# Shaping a nanobody against an integrase protein

The target is an integrase catalytic region domain protein from Enterobacteriaceae, possibly just one domain of it. The site combines an extended stretch near its N-terminus with helices and adjoining loops.

Target sequence: MIKETVTMSHKELHRLQIIQESINRHITQEQAAARIGISIRQVKRLVQRYRNEGPSGLVSHRRVR

Starting nanobody: QVQLQESGGGLVQPGGSLRLSCAASGFTVGDYDMSWVRQAPGEGREWVSYIDGESGITYYARSVKGRFTIARDNVKNTLYLLMDSLKSDDTAVYYCARIEVNPTLGTLDIHWGQGTQVTVSS

Computed backbone of the complex, before any changes:
């Protein structure tokens, strides 16, 4: 069994937590956009990446595992 | 100790079905985000399906949506991937993963199983 650990920047962690709250329907995508400081279209893009890859989709593209 | 053991892979013809199992120990499956990830020969990892531990909401990659179903059984402490309408492009080693965000350390921790081979061939 293999454990892999990825260190996230503060920005990545913040985005991840807010996107998770939006996906869990604790906040709206508009509220997520405001809290992160990005457009609603960018929130939708992050949500889609989360749906494709889970939390991993919100971390650096240089994810060779 | 966290352990994940996949089973249920095999050789199947196009259009066929398989059910993959991931027996978990050292934690309760329903308490964590869980995922199925596949890797074809010479390819990178492709995230296939994801279940949110808190909400139980499920997600699927576009390539498998409508054909694959992720499910969990907290009594058996097991994660499943039900695969229907299999295609040759689905040939890969399939891994079960437990995913944990550690906000104190700022880390994303992924515990991988050893994988089970799925081969779709005519």
């Amino acid at each position: 069994m293999i454990k892999e650990t990825v260190t996230m920047s503060h920005k990545e962690l913040h985005r991840l937590q807010i996107i998770q709250e939006s996906i869990n329907r604790h906040i709206t995508q508009e509220q997520a956009a405001a809290r992160i400081g990005i457009s609603i279209r960018q929130v939708k893009r992050l949500v889609q990446r989360y749906r494709n890859e889970g939390p991993s989709g919100l971390v650096s593209h240089r994810r060779v595992r | 100790q966290v352990q994940l053991q996949e089973s249920g892979g095999g050789l199947v013809q196009p259009g066929g079905s398989l059910r993959l199992s991931c027996a978990a120990s050292g934690f309760t499956v329903g308490d964590y985000d869980m995922s199925w990830v596949r890797q074809a020969p010479g390819e990178g990892r492709e995230w296939v399906s994801y279940i949110d531990g808190e909400s139980g909401i499920t997600y699927y990659a576009r390539s498998v949506k409508g054909r694959f179903t992720i499910a969990r059984d907290n009594v058996k402490n097991t994660l499943y991937l039900l695969m229907d309408s299999l295609k040759s492009d689905d040939t890969a080693v399939y891994y079960c993963a437990r995913i944990e965000v550690n906000p104190t350390l700022g880390t994303l921790d992924i515990h991988w199983g050893q994988g089970t081979q799925v081969t779709v061939s005519s």

All structures here are models, and every effect on binding is computed from them rather than measured. Numbering runs sequentially along each chain, not by an antibody scheme. Each round is compared with the reference, the best design so far.

## The CDR loops

What does H111Y do in CDR3? The starting nanobody has no reliable pose, so its His111 has no assignable contacts. The mutation is predicted to be neutral, and the pose stays uncertain.

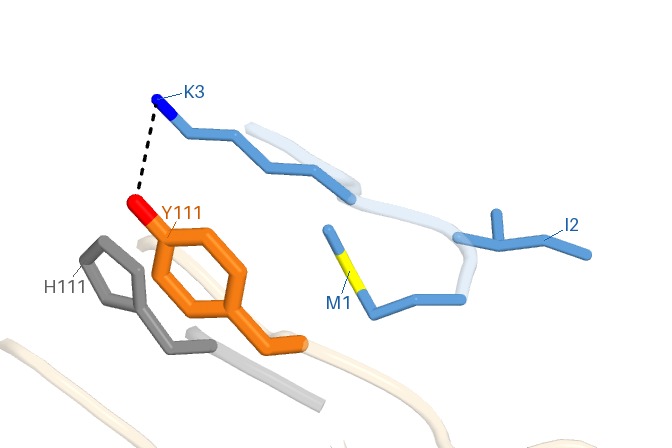
H111Y near target Met1, Ile2 and Lys3, with the old side chain gray, the new one orange and target residues blue. Throughout, dashed lines are the polar contacts of just the one model drawn; a bond that most other predictions lack is treated as absent in the text.

How does D52E/E54G fare in CDR2, where neither original residue has a known partner? The prediction is neutral. Lengthening one acidic side chain and removing another leaves the docking unresolved.

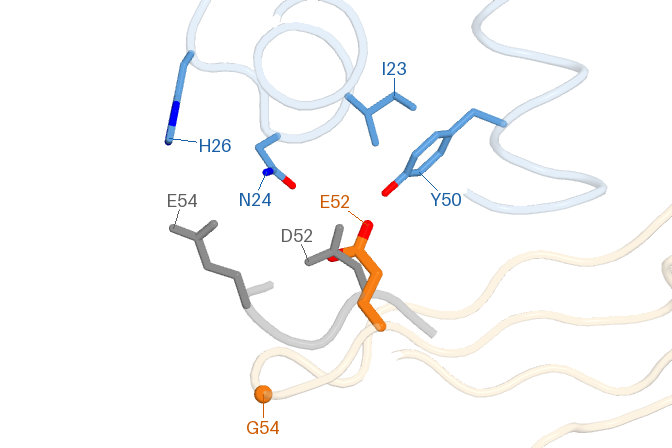
D52E/E54G with target Ile23, Asn24, His26 and Tyr50.

What about I99Q, replacing a CDR3 isoleucine with no defined contacts? It is predicted to be beneficial and becomes the reference. A pose emerges in which Gln99 hydrogen-bonds to the backbone of target Glu53 and Ser56. These bonds, impossible for an isoleucine side chain, probably help locate the loop.

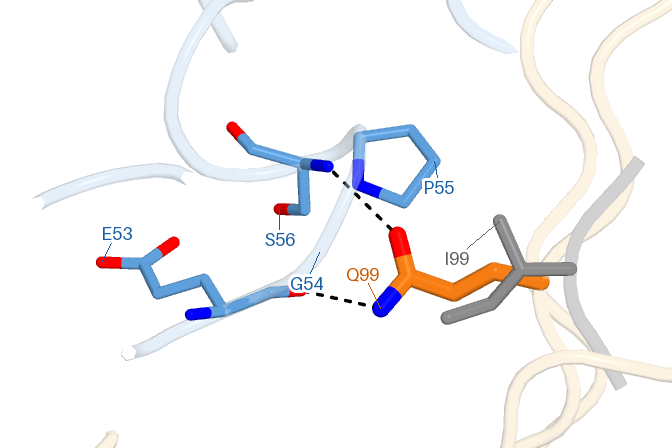
I99Q with target Glu53, Pro55 and Ser56.

Does T107V matter, given that binder Thr107 rests against target Thr5? No change in binding is predicted, and the reference stands. Similarly sized valine keeps the contact, suggesting the hydroxyl is dispensable.

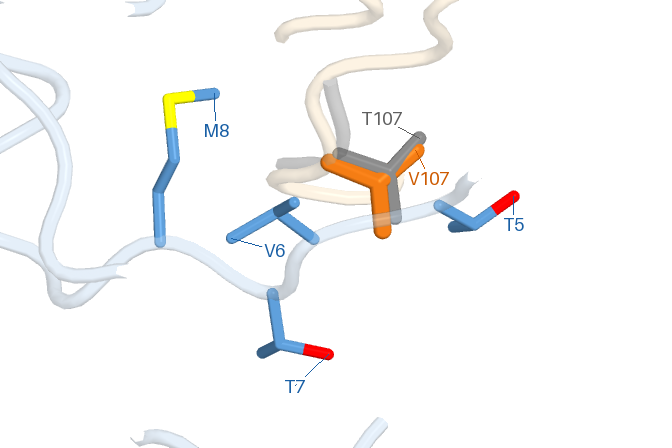
T107V with target Thr5 through Met8.

What follows from Q99I/N102D? Binder Gln99 bonds to the target backbone, while Asn102 has no consistent partner. The pair is predicted to be deleterious, and the pose becomes uncertain. Losing glutamine's bonds is a plausible cause, though N102D may contribute.

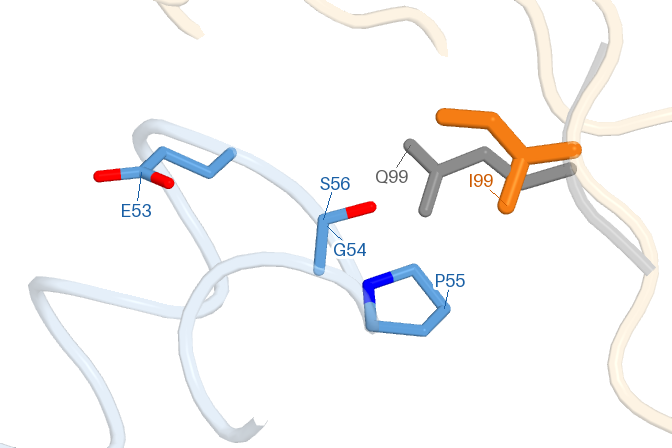
Q99I with target Glu53, Pro55 and Ser56.

How does Q99F compare, exchanging those backbone bonds for a ring? The predicted effect is deleterious. Phe99 meets target Pro55, but binder Val101 loses that contact and binder Trp47 loses its bond to target Glu53. New contacts with target Tyr50 and Met8 apparently cannot compensate.

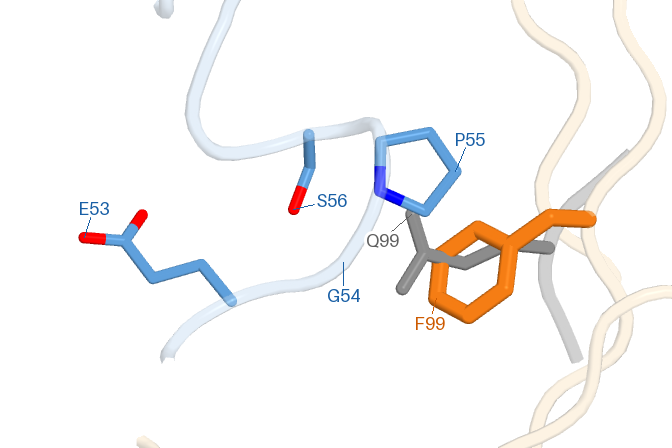
Q99F with target Glu53 through Ser56.

And Q99R, replacing the same backbone-bonding amide with a charged group? It is predicted to be neutral, so glutamine stays. The pose shifts, with Arg99 bonding to the backbone of target Ser60 and Arg63 and lying against His61. These contacts may offset those lost.

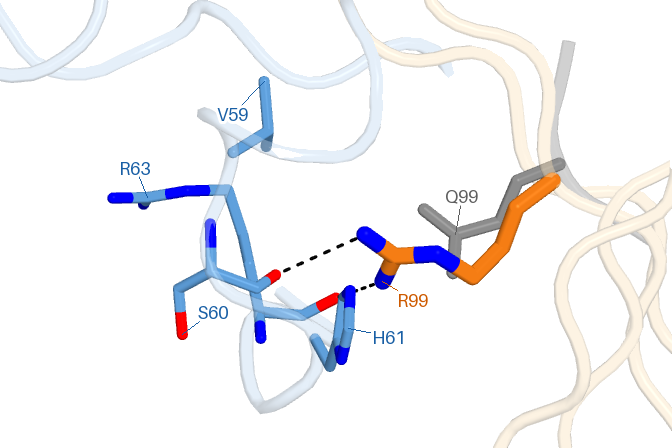
Q99R, with the old binder overlaid on the new pose, near target Ser60, His61 and Arg63.

## The helical face and the strand

What happens with Y50W/G106F? Binder Tyr50 touches target Tyr50, Glu53 and Gly54, while Gly106 shares a backbone hydrogen bond with target Met8. The pair is predicted to be strongly beneficial and is carried forward. Those contacts persist, and Trp50 adds packing and a hydrogen bond to the backbone at target Arg51. Phe106 covers target His10 and Leu13. Both larger side chains probably bury more surface, but their contributions cannot be separated.

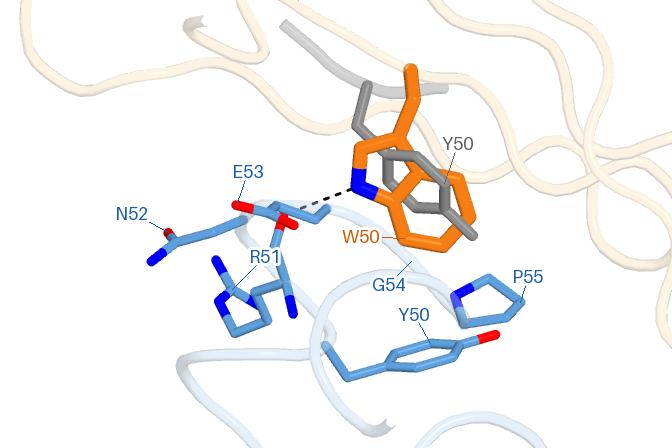
Y50W with target Tyr50, Arg51, Glu53 and Gly54.

What does I110D do where binder Ile110 contacts target Glu4 and pairs with its backbone? The prediction is strongly deleterious, with no dependable pose. Aspartate may repel the glutamate while giving up nonpolar packing.

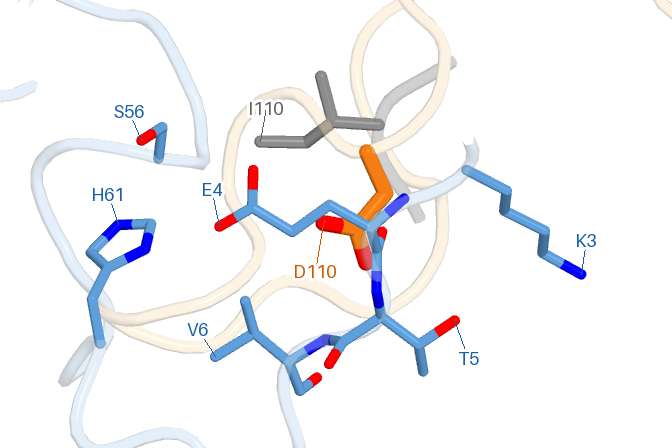
I110D overlaid on the earlier pose, with target Glu4, Val6, Ser56 and His61.

How does W50Y/Q99R fare? Binder Trp50 bonds to the target backbone at Arg51, and Gln99 at Glu53 and Ser56. The combination is predicted to be strongly deleterious, leaving the docking unsettled. Q99R was neutral earlier, which points toward the lost tryptophan, although arginine may suit this reference less well.

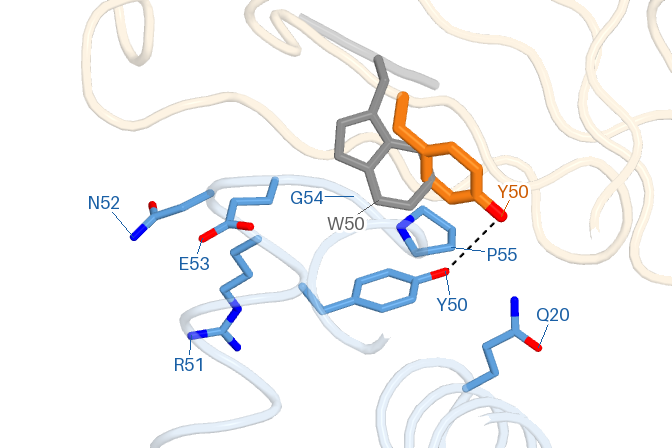
W50Y with target Gln20, Tyr50, Arg51 and Glu53.

What about W50D/V101Y? Binder Trp50 lies across target Tyr50, Arg51, Glu53 and Gly54, and Val101 touches target Leu16 and Pro55. A strongly deleterious effect is predicted, without a reliable pose. Aspartate removes a broad ring near an acidic residue, and tyrosine may crowd valine's space; either could be responsible.

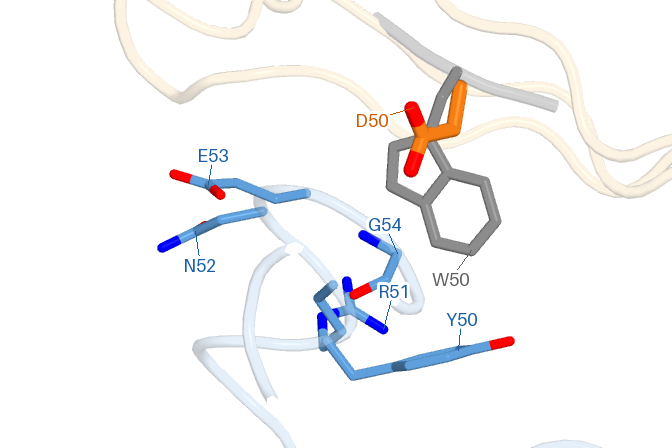
W50D overlaid on the earlier pose, with target Tyr50, Arg51 and Glu53.

What does L108K change? Binder Leu108 pairs with the backbone of target Val6 and nestles against Pro55 and Ser56. Lysine is predicted to be strongly deleterious. No clear pose remains, perhaps because burying a charge here is costly.

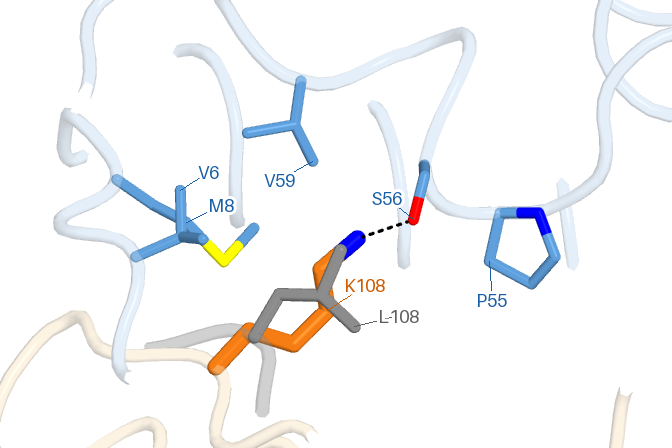
L108K with target Val6, Pro55, Ser56 and Val59.

How does I110F affect the position that packs and pairs with target Glu4? It comes out neutral in the prediction and is not kept. Phe110 retains those contacts and reaches target Ser56 and His61, but binder Asp109 loses its salt bridge to target Lys3. Gains and losses may cancel.

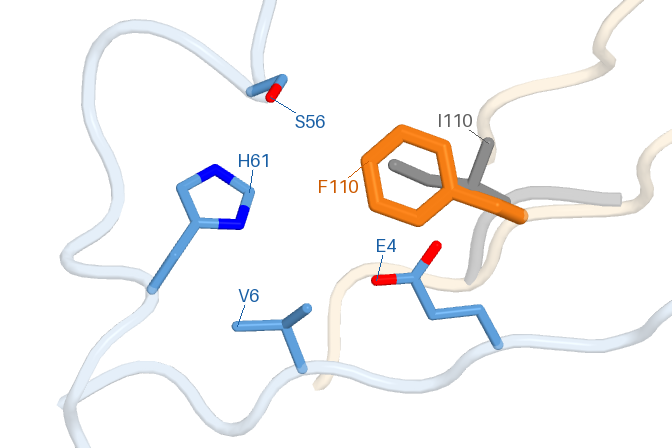
I110F with target Glu4, Val6, Ser56 and His61.

What comes of S55G/L108Q? Binder Ser55 only grazes target Asn24, whereas Leu108 links target Val6 with Pro55 and Ser56. Together they are predicted to be strongly deleterious, and the pose is unresolved. As with lysine, a polar replacement for leucine is the likely problem, though S55G is not tested alone.

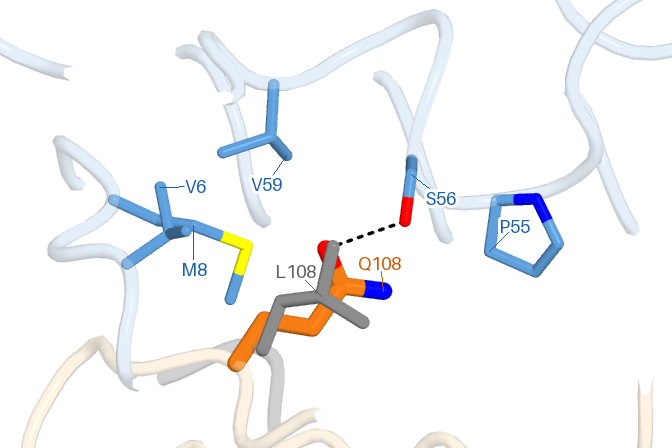
L108Q with target Val6, Pro55, Ser56 and Val59.

And W50Y/Q99P, replacing the side chains bonded to the backbone of target Arg51, Glu53 and Ser56? The predicted result is strongly deleterious. The new tyrosine bonds to target Tyr50 and touches Gly54 but misses Arg51, while Pro99 finds no stable partner. Both losses probably matter.

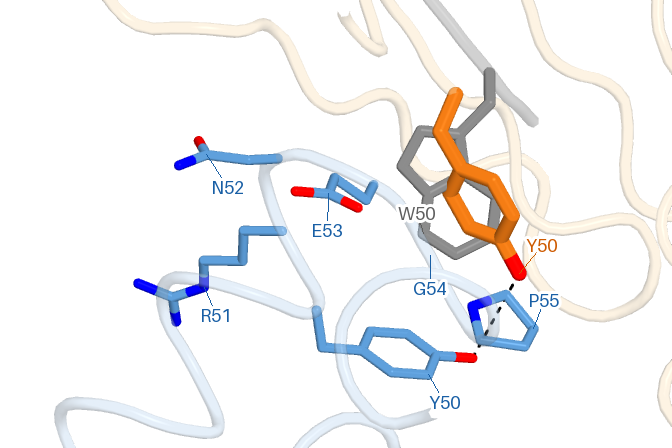
W50Y with target Tyr50, Arg51, Glu53 and Gly54.

## The interface rim

What does D52N do where binder Asp52 brushes target Asn24 and Tyr50? It is predicted to be beneficial and joins the reference. The asparagine makes only a glancing contact with Asn24, so the contacts do not explain the gain.

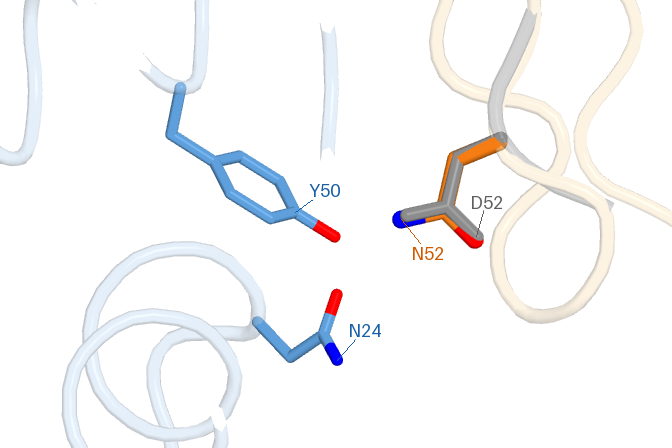
D52N with target Asn24 and Tyr50.

Does E54D matter, with binder Glu54 just reaching target Asn24? The prediction is neutral, and glutamate stays. The shorter aspartate has no persistent contact, suggesting that this light touch contributes little.

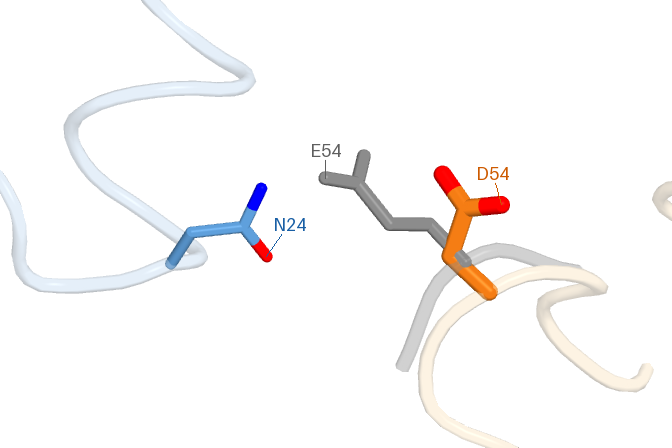
E54D with target Asn24.

How does L105R/T107V fare? Binder Leu105 has no regular partner, and Thr107 leans on target Thr5. The pair is predicted to be beneficial and is kept. Val107 still meets Thr5, and Arg105 gains no steady contact. The earlier neutrality of T107V points tentatively to arginine, but the contacts offer no explanation.

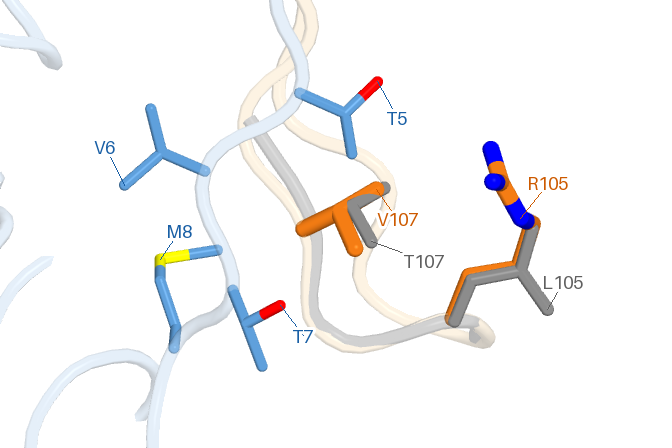
L105R/T107V with target Thr5 through Met8.

## The whole interface

The best design carries Y50W/D52N/I99Q/L105R/G106F/T107V. Its interface is confidently modelled, and it is predicted to bind far better than the start.

Final sequence: QVQLQESGGGLVQPGGSLRLSCAASGFTVGDYDMSWVRQAPGEGREWVSWINGESGITYYARSVKGRFTIARDNVKNTLYLLMDSLKSDDTAVYYCARQEVNPTRFVLDIHWGQGTQVTVSS

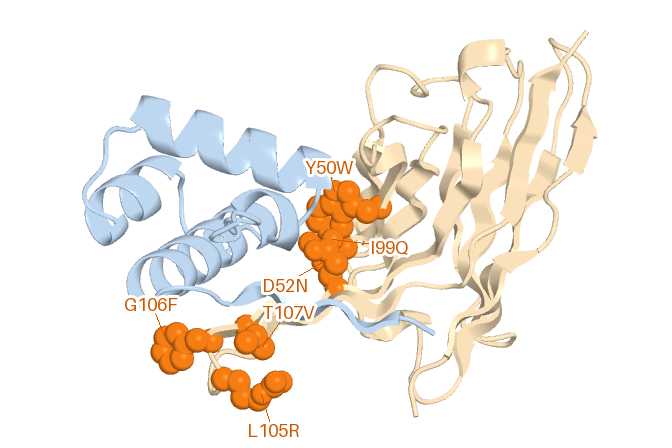
The final complex, with the target pale blue, the binder pale orange and side chains that differ from the start as orange spheres.

The predictions favor a binder that runs alongside the target's N-terminal strand. Binder Phe106, Leu108, Ile110 and Trp112 make backbone hydrogen bonds with target Met8, Val6, Glu4 and Ile2, respectively. Salt bridges flank this pairing, from binder Asp109 to target Lys3 and from binder Arg45 to target Glu4. Nonpolar side chains appear important here: leucine at 108, and isoleucine or phenylalanine at 110.

Against the helices, the models favor binder Trp50 together with Phe106, plus a side chain at 99 that donates hydrogen bonds to the target backbone. Glutamine does this, as does arginine in one shifted pose. At the rim, they prefer asparagine to aspartate at binder position 52, where it bonds to target Asn24 in the final model, and they favor Arg105 with Val107.

They argue against aspartate at 110, lysine and probably glutamine at 108, and nonpolar residues at 99. Replacing Trp50 also looks risky, although every such test includes a second mutation.